# Antibody substitutions against a MarR family regulator

The target is a MarR family transcriptional regulator from Mycobacteriales: MADSDGQGHLSIDRVYDARRGEGAEGVPDGAATFLVDRLWPRGVKKTDLRLTGWPRELTPSTTLRRQLHDGTLTWEQFGDAYRAELDGRHSAGELDDILTLLRQTLSERDVVLLFAGRDTVHTHARVLEDWLDGVL

The starting antibody Fv, with heavy chain (HC) and light chain (LC) each numbered sequentially: VH: EVQLVESGGGLVQPGGSLRLSCAASGFDFNLYKMSWVRQAPGKGPEWVANIKAQSGLKHYVDSVKGRFTISRDNAKNSLYLQMNSLRAEDTAVYYCARDDYVVGGPAYWGQGTLVTVSS VL: DIQMTQSPSSLSASVGDRVTVTCRASEFVEEDLNWYQQKPGKAPKVLIYAASLLQSGVPSRFSGSGSGTDFTLTISSLQPEDFATYYCQQNWKYPITFGQGTKLEIK

Structure prediction before any mutation:
């Protein structure tokens, strides 16, 4: 459903909760879905998702993912580093095309960012959603 | 339907120049990174260059840097490759390709235009 | 540059055969690996992306696997329309590079 100004709503959802069936649920009918994990989710067939995009350039680097998983970074440190990666890519013009697509899509439809991780509170998708709110 | 139609190929002598064009239709050209990929006879494809849709940021394979220029005209839905100082090893079919936001690389290809560099 | 090495360079097979083609990257590419099919006189066509995901319209007899540097394309039961040349391609870093190809011929 569009915002009060006619804009679609940006949200996140876990890919396993959003996973399809035809017309079935997790993702509202008409929403555009973007996978924001670097790697394809385990146990999800391509036919299970109808992605509008898979923007690897919006995901945390392999280095940051390893540092979070091995305990080198706390969640807060990871979030700060990931925002810095996004800021750097944005400054370099690497995100211009995907940001334009997201803005254009949001002018017409809701956008759902999909992620696979079990932790729905400490997920890079929330950091990304917040970062996107600031630049879209 | 994504459609990409290349033109501008032909026979040219070493040291000469050619300009390739690609007419795009069936999608919003303004949103997609575009590539040139070439394929010499009997060999695999070689990525040559790409150009981002909005910023116009360009990348080239080293062998063509300084000699080839990729450009686009979003108002005309067109992609170009200016090729200068041509060499025999530039002989190939040149394909226009559109990247895809799910595949992440050159996913839709035209049928190509032949460039032959020969004395 | 990341060199992509395919094996074998050619093979002959019969309709119904199971066919396996390998691709090795000279550097880590994680799963940023595509497979293309090319028939004579035609442009390459994406079959598989992200090492294992089928492009729309590609028959389920095609499958891909691998991660890091070693990748495999498999055709489980070869059909007449599958005789073509197959290329792998890494999308991990510039320059984007392709393998030299594997030509699959009818026996």
């Amino acid at each position: 459903m569009a915002d009060s100004d006619g804009q679609g709503h940006l949200s996140i959802d876990r890919v396993y909760d959003a996973r399809r069936g035809e017309g079935a649920e997790g993702v509202p009918d008409g929403a555009a879905t973007f996978l924001v994990d670097r790697l394809w989710p385990r146990g999800v067939k391509k036919t299970d998702l109808r992605l509008t995009g898979w923007p690897r350039e919006l995901t945390p680097s392999t280095t940051l993912r390893r540092q979070l998983h091995d305990g080198t970074l706390t969640w807060e440190q990871f979030g700060d580093a990931y925002r810095a990666e996004l800021d750097g890519r944005h400054s370099a013009g690497e995100l211009d095309d995907i940001l334009t697509l997201l803005r254009q899509t949001l002018s017409e439809r809701d956008v759902v960012l999909l992620f696979a991780g079990r932790d729905t509170v400490h997920t890079h998708a929330r950091v990304l959603e917040d970062w996107l709110d600031g630049v879209l | 339907e994504v459609q990409l139609v290349e033109s501008g190929g032909g026979l040219v002598q070493p040291g000469g120049s050619l300009r390739l064009s690609c007419a795009a239709s069936g999608f919003d050209f303004n949103l997609y990174k575009m590539s040139w990929v070439r394929q010499a006879p009997g060999k695999g494809p070689e990525w040559v260059a790409n150009i981002k849709a909005q910023s116009g940021l360009k990348h080239y394979v080293d062998s063509v840097k300084g000699r080839f220029t990729i450009s686009r005209d979003n108002a005309k839905n067109s992609l170009y490759l200016q090729m200068n100082s041509l060499r025999a090893e530039d002989t190939a079919v040149y394909y226009c390709a559109r990247d895809d936001y799910v595949v992440g690389g050159p996913a839709y290809w035209g049928q190509g235009t032949l460039v032959t560099v020969s004395s | 540059d990341i060199q992509m090495t395919q094996s074998p360079s050619s093979l002959s097979a019969s309709v119904g055969d199971r066919v396996t083609v390998t691709c090795r990257a000279s550097e880590f590419v994680e799963e940023d690996l595509n497979w293309y099919q090319q028939k004579p006189g035609k442009a390459p066509k994406v079959l598989i992306y992200a090492a294992s995901l089928l492009q729309s319209g590609v028959p389920s007899r095609f499958s891909g696997s691998g991660s890091g540097t070693d990748f495999t394309l498999t055709i489980s039961s070869l059909q007449p329309e599958d005789f073509a040349t197959y290329y792998c391609q890494q999308n991990w870093k510039y320059p984007i590079t392709f393998g030299q190809g594997t030509k699959l011929e009818i026996k």

Every structure and outcome here comes from computational prediction, with nothing measured in a lab.

## The heavy chain beside Asp97

Trial 1 combines HC D28K + HC A53S + LC W92F, and the result is a better predicted binder. In CDR-H2, HC Ala53 hydrogen-bonds to target Asp97 through its backbone. Serine keeps that bond and adds one from its hydroxyl, a natural partner for a carboxylate. HC residue 28 only grazes target Gln104, before and after, and LC residue 92 stays at the fringe of target Arg38 and Thr62. Elsewhere, hydrogen bonds from HC Gln54 to target Asp97 and from LC Ser56 to target Lys46 disappear.

The serine is a tempting explanation, but we cannot divide the credit among substitutions made together. All three go forward in the current lead.

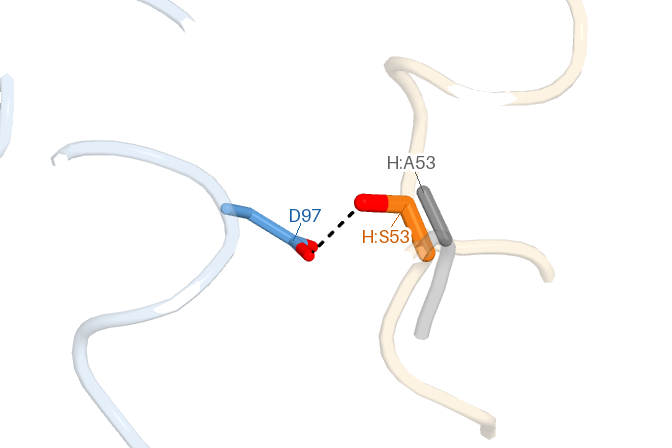
HC A53S beside target Asp97, with the old side chain in gray, the new one in orange and the target in blue. In every panel, a dashed line is a polar contact in that particular model; only those that persist from model to model count as bonds in the text.

In trial 2, HC S53P makes the modelled interaction much weaker, and the antibody has no reliable placement. Proline has neither the hydroxyl nor the backbone NH that serine can offer target Asp97, and its ring restricts the loop. Any of these could matter, and we keep serine.

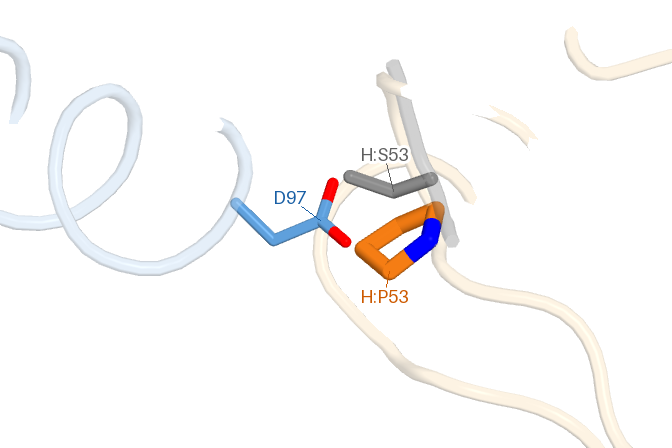
HC S53P with target Asp97.

Trial 3, HC L31F + LC E31G + LC L53T, is computed to be strongly unfavorable. In the current lead, HC Leu31 brushes target Thr100 and Gln104, LC Glu31 rests on target Leu39, and LC Leu53 lies against target Trp40 and Trp54. The variant enlarges the first side chain, removes the second and shrinks the third. Lost nonpolar surface is a plausible cause, but with no trustworthy complex we cannot single out a substitution.

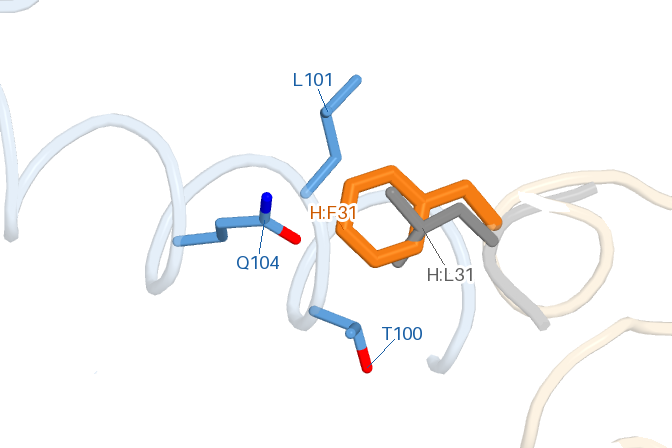
HC L31F, laid onto the earlier design's pose, with target Thr100, Leu101 and Gln104.

Trial 4 brings HC S53N, which is expected to hurt a great deal. Asparagine can donate hydrogen bonds, yet the prediction no longer settles on a binding mode. I infer that polarity alone is insufficient beside target Asp97, and that serine's short reach suits the spacing better.

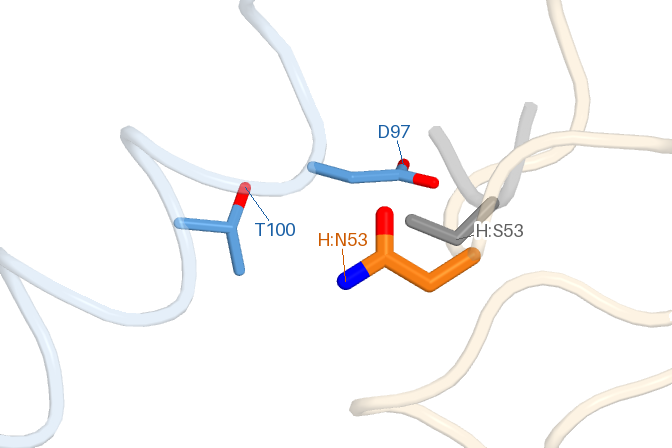
HC S53N with target Asp97 and Thr100.

## CDR-H3 and the surrounding loops

With HC Y101I, trial 5 gives a far poorer predicted binder. HC Tyr101, in CDR-H3, pairs its backbone with that of target Trp54 while its side chain lies against target Asp97 and Leu101. It thus connects a target loop to a helix. Isoleucine is shorter and branches close to the backbone, so it probably cannot span that space, although the variant's structure is too uncertain to check.

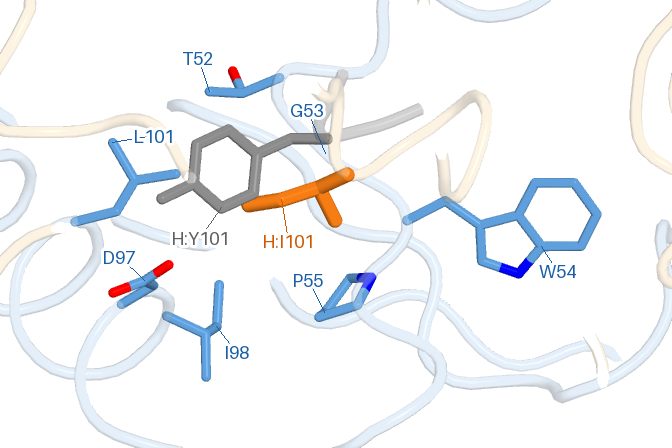
HC Y101I among target residues including Trp54, Asp97, Ile98 and Leu101.

Trial 6 is HC S55F + LC F28L + LC D32W, and the modelled interaction gets much weaker. Beforehand, HC Ser55 sits against target Asp96, LC Phe28 skims target Thr62 and Arg66, and LC Asp32 forms a salt bridge with target Arg38. Afterward, no dependable arrangement emerges. Tryptophan cannot supply that salt bridge, and phenylalanine may crowd Asp96, but these possibilities remain entangled.

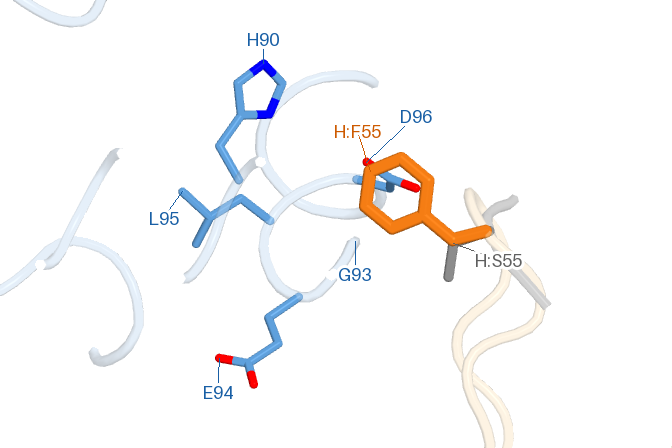
HC S55F, laid onto the earlier design's pose, near target Gly93, Glu94 and Asp96.

LC L54F, in trial 7, leaves predicted binding about the same. LC Leu54, in CDR-L2, hydrogen-bonds to target Lys46 through its backbone, whereas the phenylalanine variant makes only glancing contact there. Neither that bond nor the side chain's identity seems to count for much, and the current lead retains leucine.

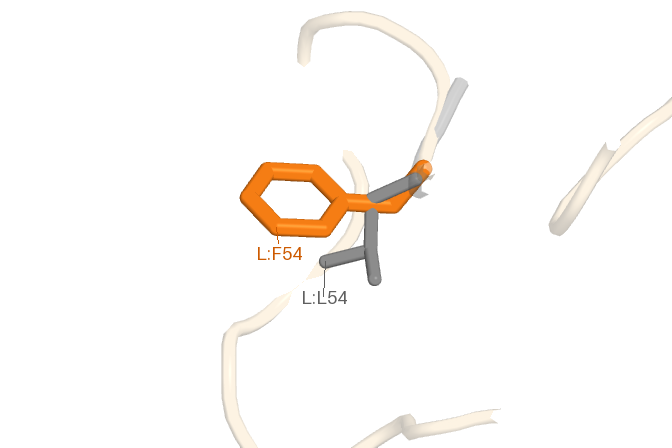
LC L54F, with no target residue close enough to be drawn.

Trial 8 tests LC E30Y, which is computed to be highly unfavorable. From CDR-L1, LC Glu30 forms salt bridges with target Arg38 and Arg65, hydrogen-bonds to target Thr62 and touches target Leu39. With tyrosine, the complex cannot be modelled with confidence. A neutral ring is probably a poor replacement for a carboxylate between arginines.

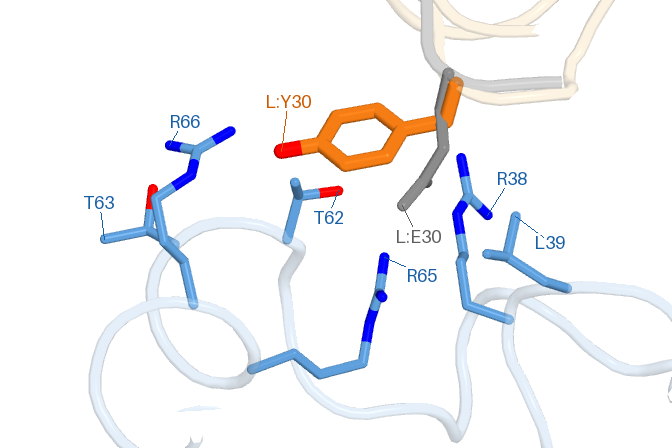
LC E30Y, laid onto the earlier design's pose, with target Arg38, Leu39, Thr62 and Arg65.

In trial 9, HC V102L is expected to hurt badly, conservative as it looks. HC Val102 nestles against target Gly53 and hydrogen-bonds through its backbone to target Arg56. Leucine keeps the bond but loses the Gly53 contact. The backbone pairing of HC Tyr101 with target Trp54 also goes, as does the contact of LC Tyr49 with that tryptophan. The longer side chain appears to disturb the fit of its neighbors along this target loop.

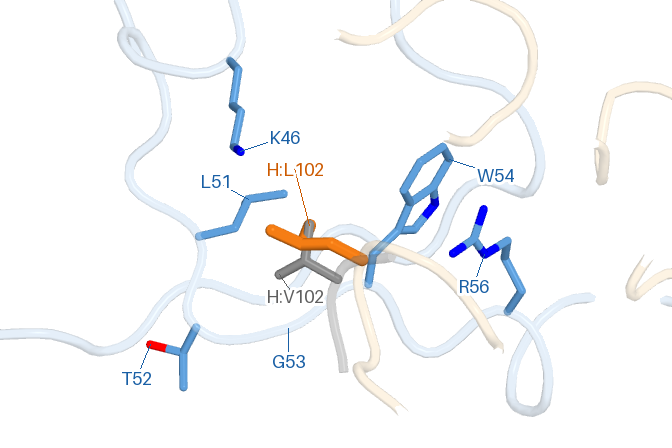
HC V102L near target Leu51, Gly53, Trp54 and Arg56.

## Along the helix from Glu94 to Gln104

Trial 10 introduces HC N30F, and the modelled interaction gets stronger. HC Asn30, in CDR-H1, has no consistent target contact, and phenylalanine just reaches target Thr100 and Gln104. Nearby, HC Leu31 now leans on target Leu101, and HC Lys52 gains a salt bridge with target Asp97. Since the ring's own contacts are light, it may act by seating the heavy-chain loops better against the helix. Phe30 joins the current lead.

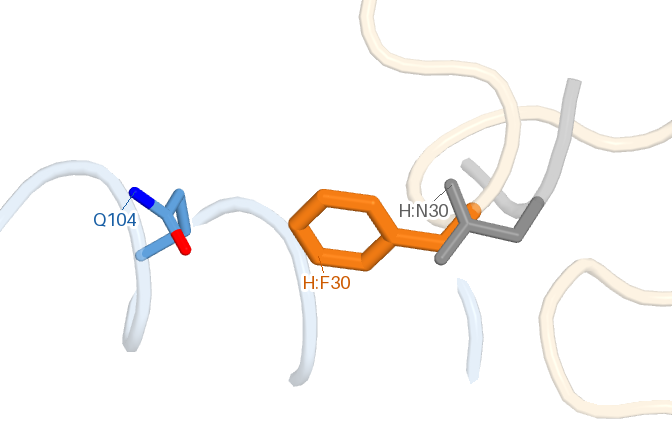
HC N30F beside target Gln104.

HC L57Y makes trial 11 a much poorer predicted binder. HC Leu57, in CDR-H2, rests against target Glu94 near the start of the helix. The tyrosine variant yields no credible placement. Its longer, rigid side chain may not fit there, though the contacts do not establish why.

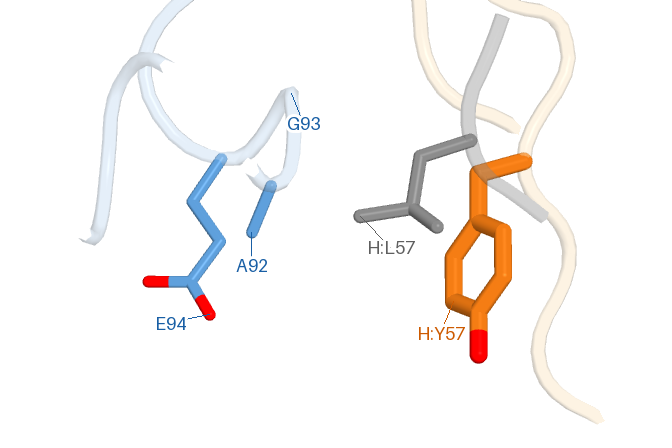
HC L57Y near target Ala92, Gly93 and Glu94.

In trial 12, HC K52G is computed to be favorable. That may surprise you, because HC Lys52 contacts target Glu94 and Asp97, hydrogen-bonding to the backbone of the first and forming a salt bridge with the second. Glycine retains only a faint contact with Asp97. However, HC Lys33 now takes over the salt bridge, and HC Leu57 gains contact with target Gly93. Removing the long side chain may let the helix settle closer while another lysine balances the charge. We carry Gly52 forward.

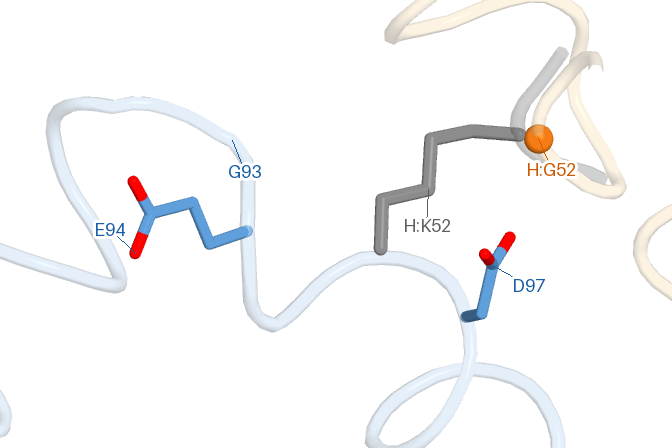
HC K52G with target Gly93, Glu94 and Asp97.

Trial 13 combines HC S53N + HC Q54E + LC E30Y, and the modelled interaction becomes far weaker. This time we can inspect the contacts. HC Asn53 still hydrogen-bonds to target Asp97, and HC Glu54, like the glutamine before it, only grazes Asp97 and target Thr100, though it brings a negative charge near the aspartate. Asp97 loses its salt bridge with HC Lys33 and its backbone hydrogen bond with HC Tyr101. LC Tyr30 lies against target Thr62, giving up the salt bridges to target Arg38 and Arg65.

HC S53N and LC E30Y were each unfavorable alone in earlier predictions, so this result tells us little about HC Q54E.

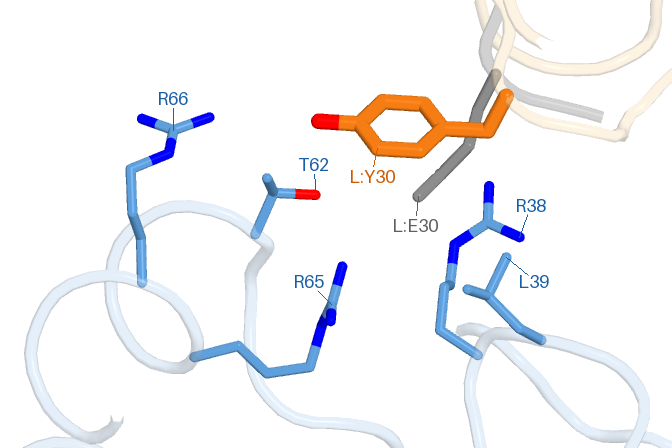
LC E30Y with target Arg38, Leu39, Thr62 and Arg65.

## The tryptophan patch and CDR-L3

Trial 14, HC Y101R + LC Y49S + LC L53K, is expected to hurt severely. All three original residues touch target Trp54. HC Tyr101 also lies along target Asp97, Ile98 and Leu101, the framework residue LC Tyr49 meets target Lys46, and LC Leu53 covers target Trp40. No reliable complex is predicted for the variant. Putting charged or small polar groups on this largely nonpolar surface is a likely problem, though their separate effects are unknown.

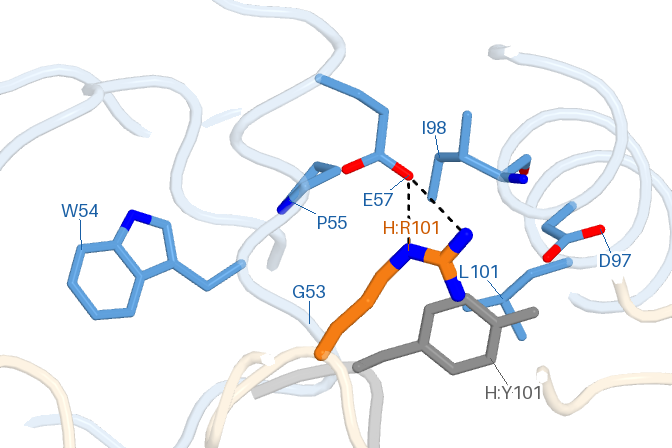
HC Y101R near target Trp54, Asp97, Ile98 and Leu101.

Trial 15 makes the single substitution LC L53Y, giving a far poorer predicted binder. Leucine lies against both target Trp40 and Trp54, while tyrosine keeps only Trp40. HC Val102 also loses contact with target Leu51. An aromatic ring might seem a good partner for tryptophans, but leucine's compact, branched shape appears to fit this pair better.

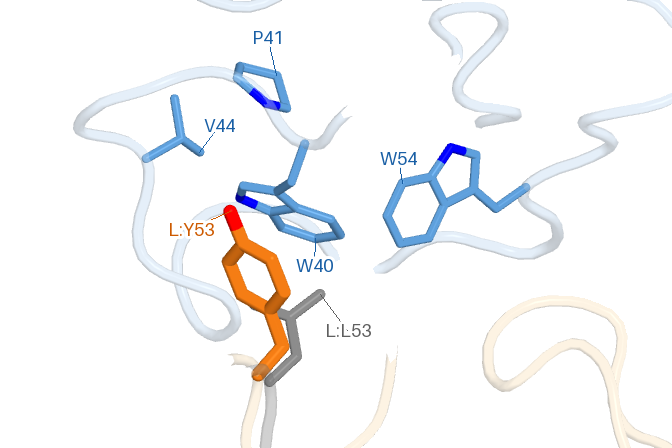
LC L53Y with target Trp40, Pro41, Val44 and Trp54.

In trial 16, LC I96P is computed to be roughly neutral. Neither isoleucine nor proline makes a persistent target contact from this CDR-L3 position, which probably explains the tolerance. The current lead keeps isoleucine.

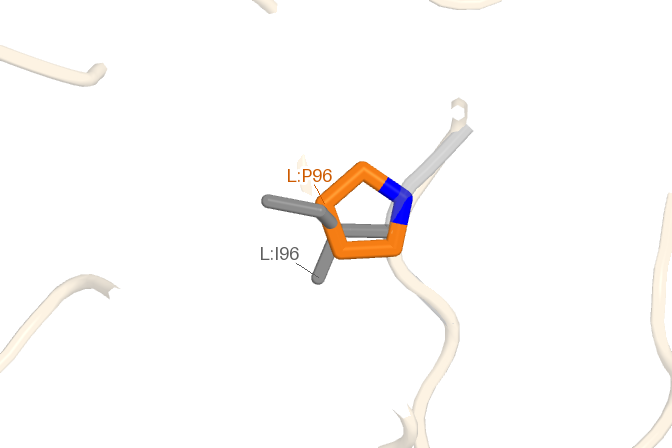
LC I96P, with no target residue near enough to be drawn.

## What the target wants from a binder

The best design overall comes from trial 12 and carries HC D28K + HC N30F + HC K52G + HC A53S + LC W92F. It is a far better predicted binder than the start, with a confidently modelled interface.

Its sequence is: VH: EVQLVESGGGLVQPGGSLRLSCAASGFKFFLYKMSWVRQAPGKGPEWVANIGSQSGLKHYVDSVKGRFTISRDNAKNSLYLQMNSLRAEDTAVYYCARDDYVVGGPAYWGQGTLVTVSS VL: DIQMTQSPSSLSASVGDRVTVTCRASEFVEEDLNWYQQKPGKAPKVLIYAASLLQSGVPSRFSGSGSGTDFTLTISSLQPEDFATYYCQQNFKYPITFGQGTKLEIK

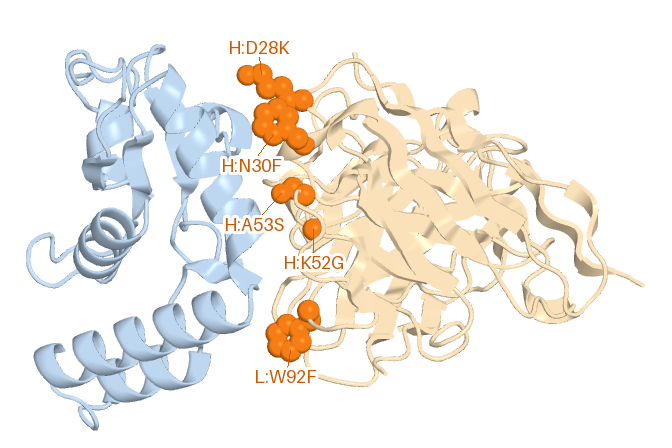
The whole final complex, with the target in pale blue, the binder in pale orange and the side chains that differ from the start as orange spheres.

Along the target helix, the predictions favor surrounding Asp97 with a small hydrogen-bond donor at HC 53 and a positive charge from HC Lys33, with glycine at HC 52. HC Phe30 and Leu31 cover the stretch from target Thr100 to Gln104, and HC Leu57 covers target Gly93 and Glu94. HC Lys28 pairs with target Glu108 in the final model, though its contribution is never isolated.

At the target loop from Leu51 to Trp54, the predictions favor tyrosine at HC 101, reaching across to the helix, and a compact valine at HC 102. Target Trp40 and Trp54 suit the nonpolar surface of LC Leu53, with LC Tyr49 and Ala50 also against Trp54. Target Arg38 and Arg65 call for negative charge, supplied by LC Glu30 and, for Arg38, also by LC Asp32.

The predictions argue against proline or asparagine at HC 53, isoleucine at HC 101, and tyrosine in place of the acid at LC 30. They also disfavor the larger side chains tried at HC 57, HC 102 and LC 53, while LC 54 and LC 96 each tolerate the substitution tested. Where the fit is already close, the models favor preserving shape and charge, and judging each substitution by its effect on neighboring contacts as well as its own.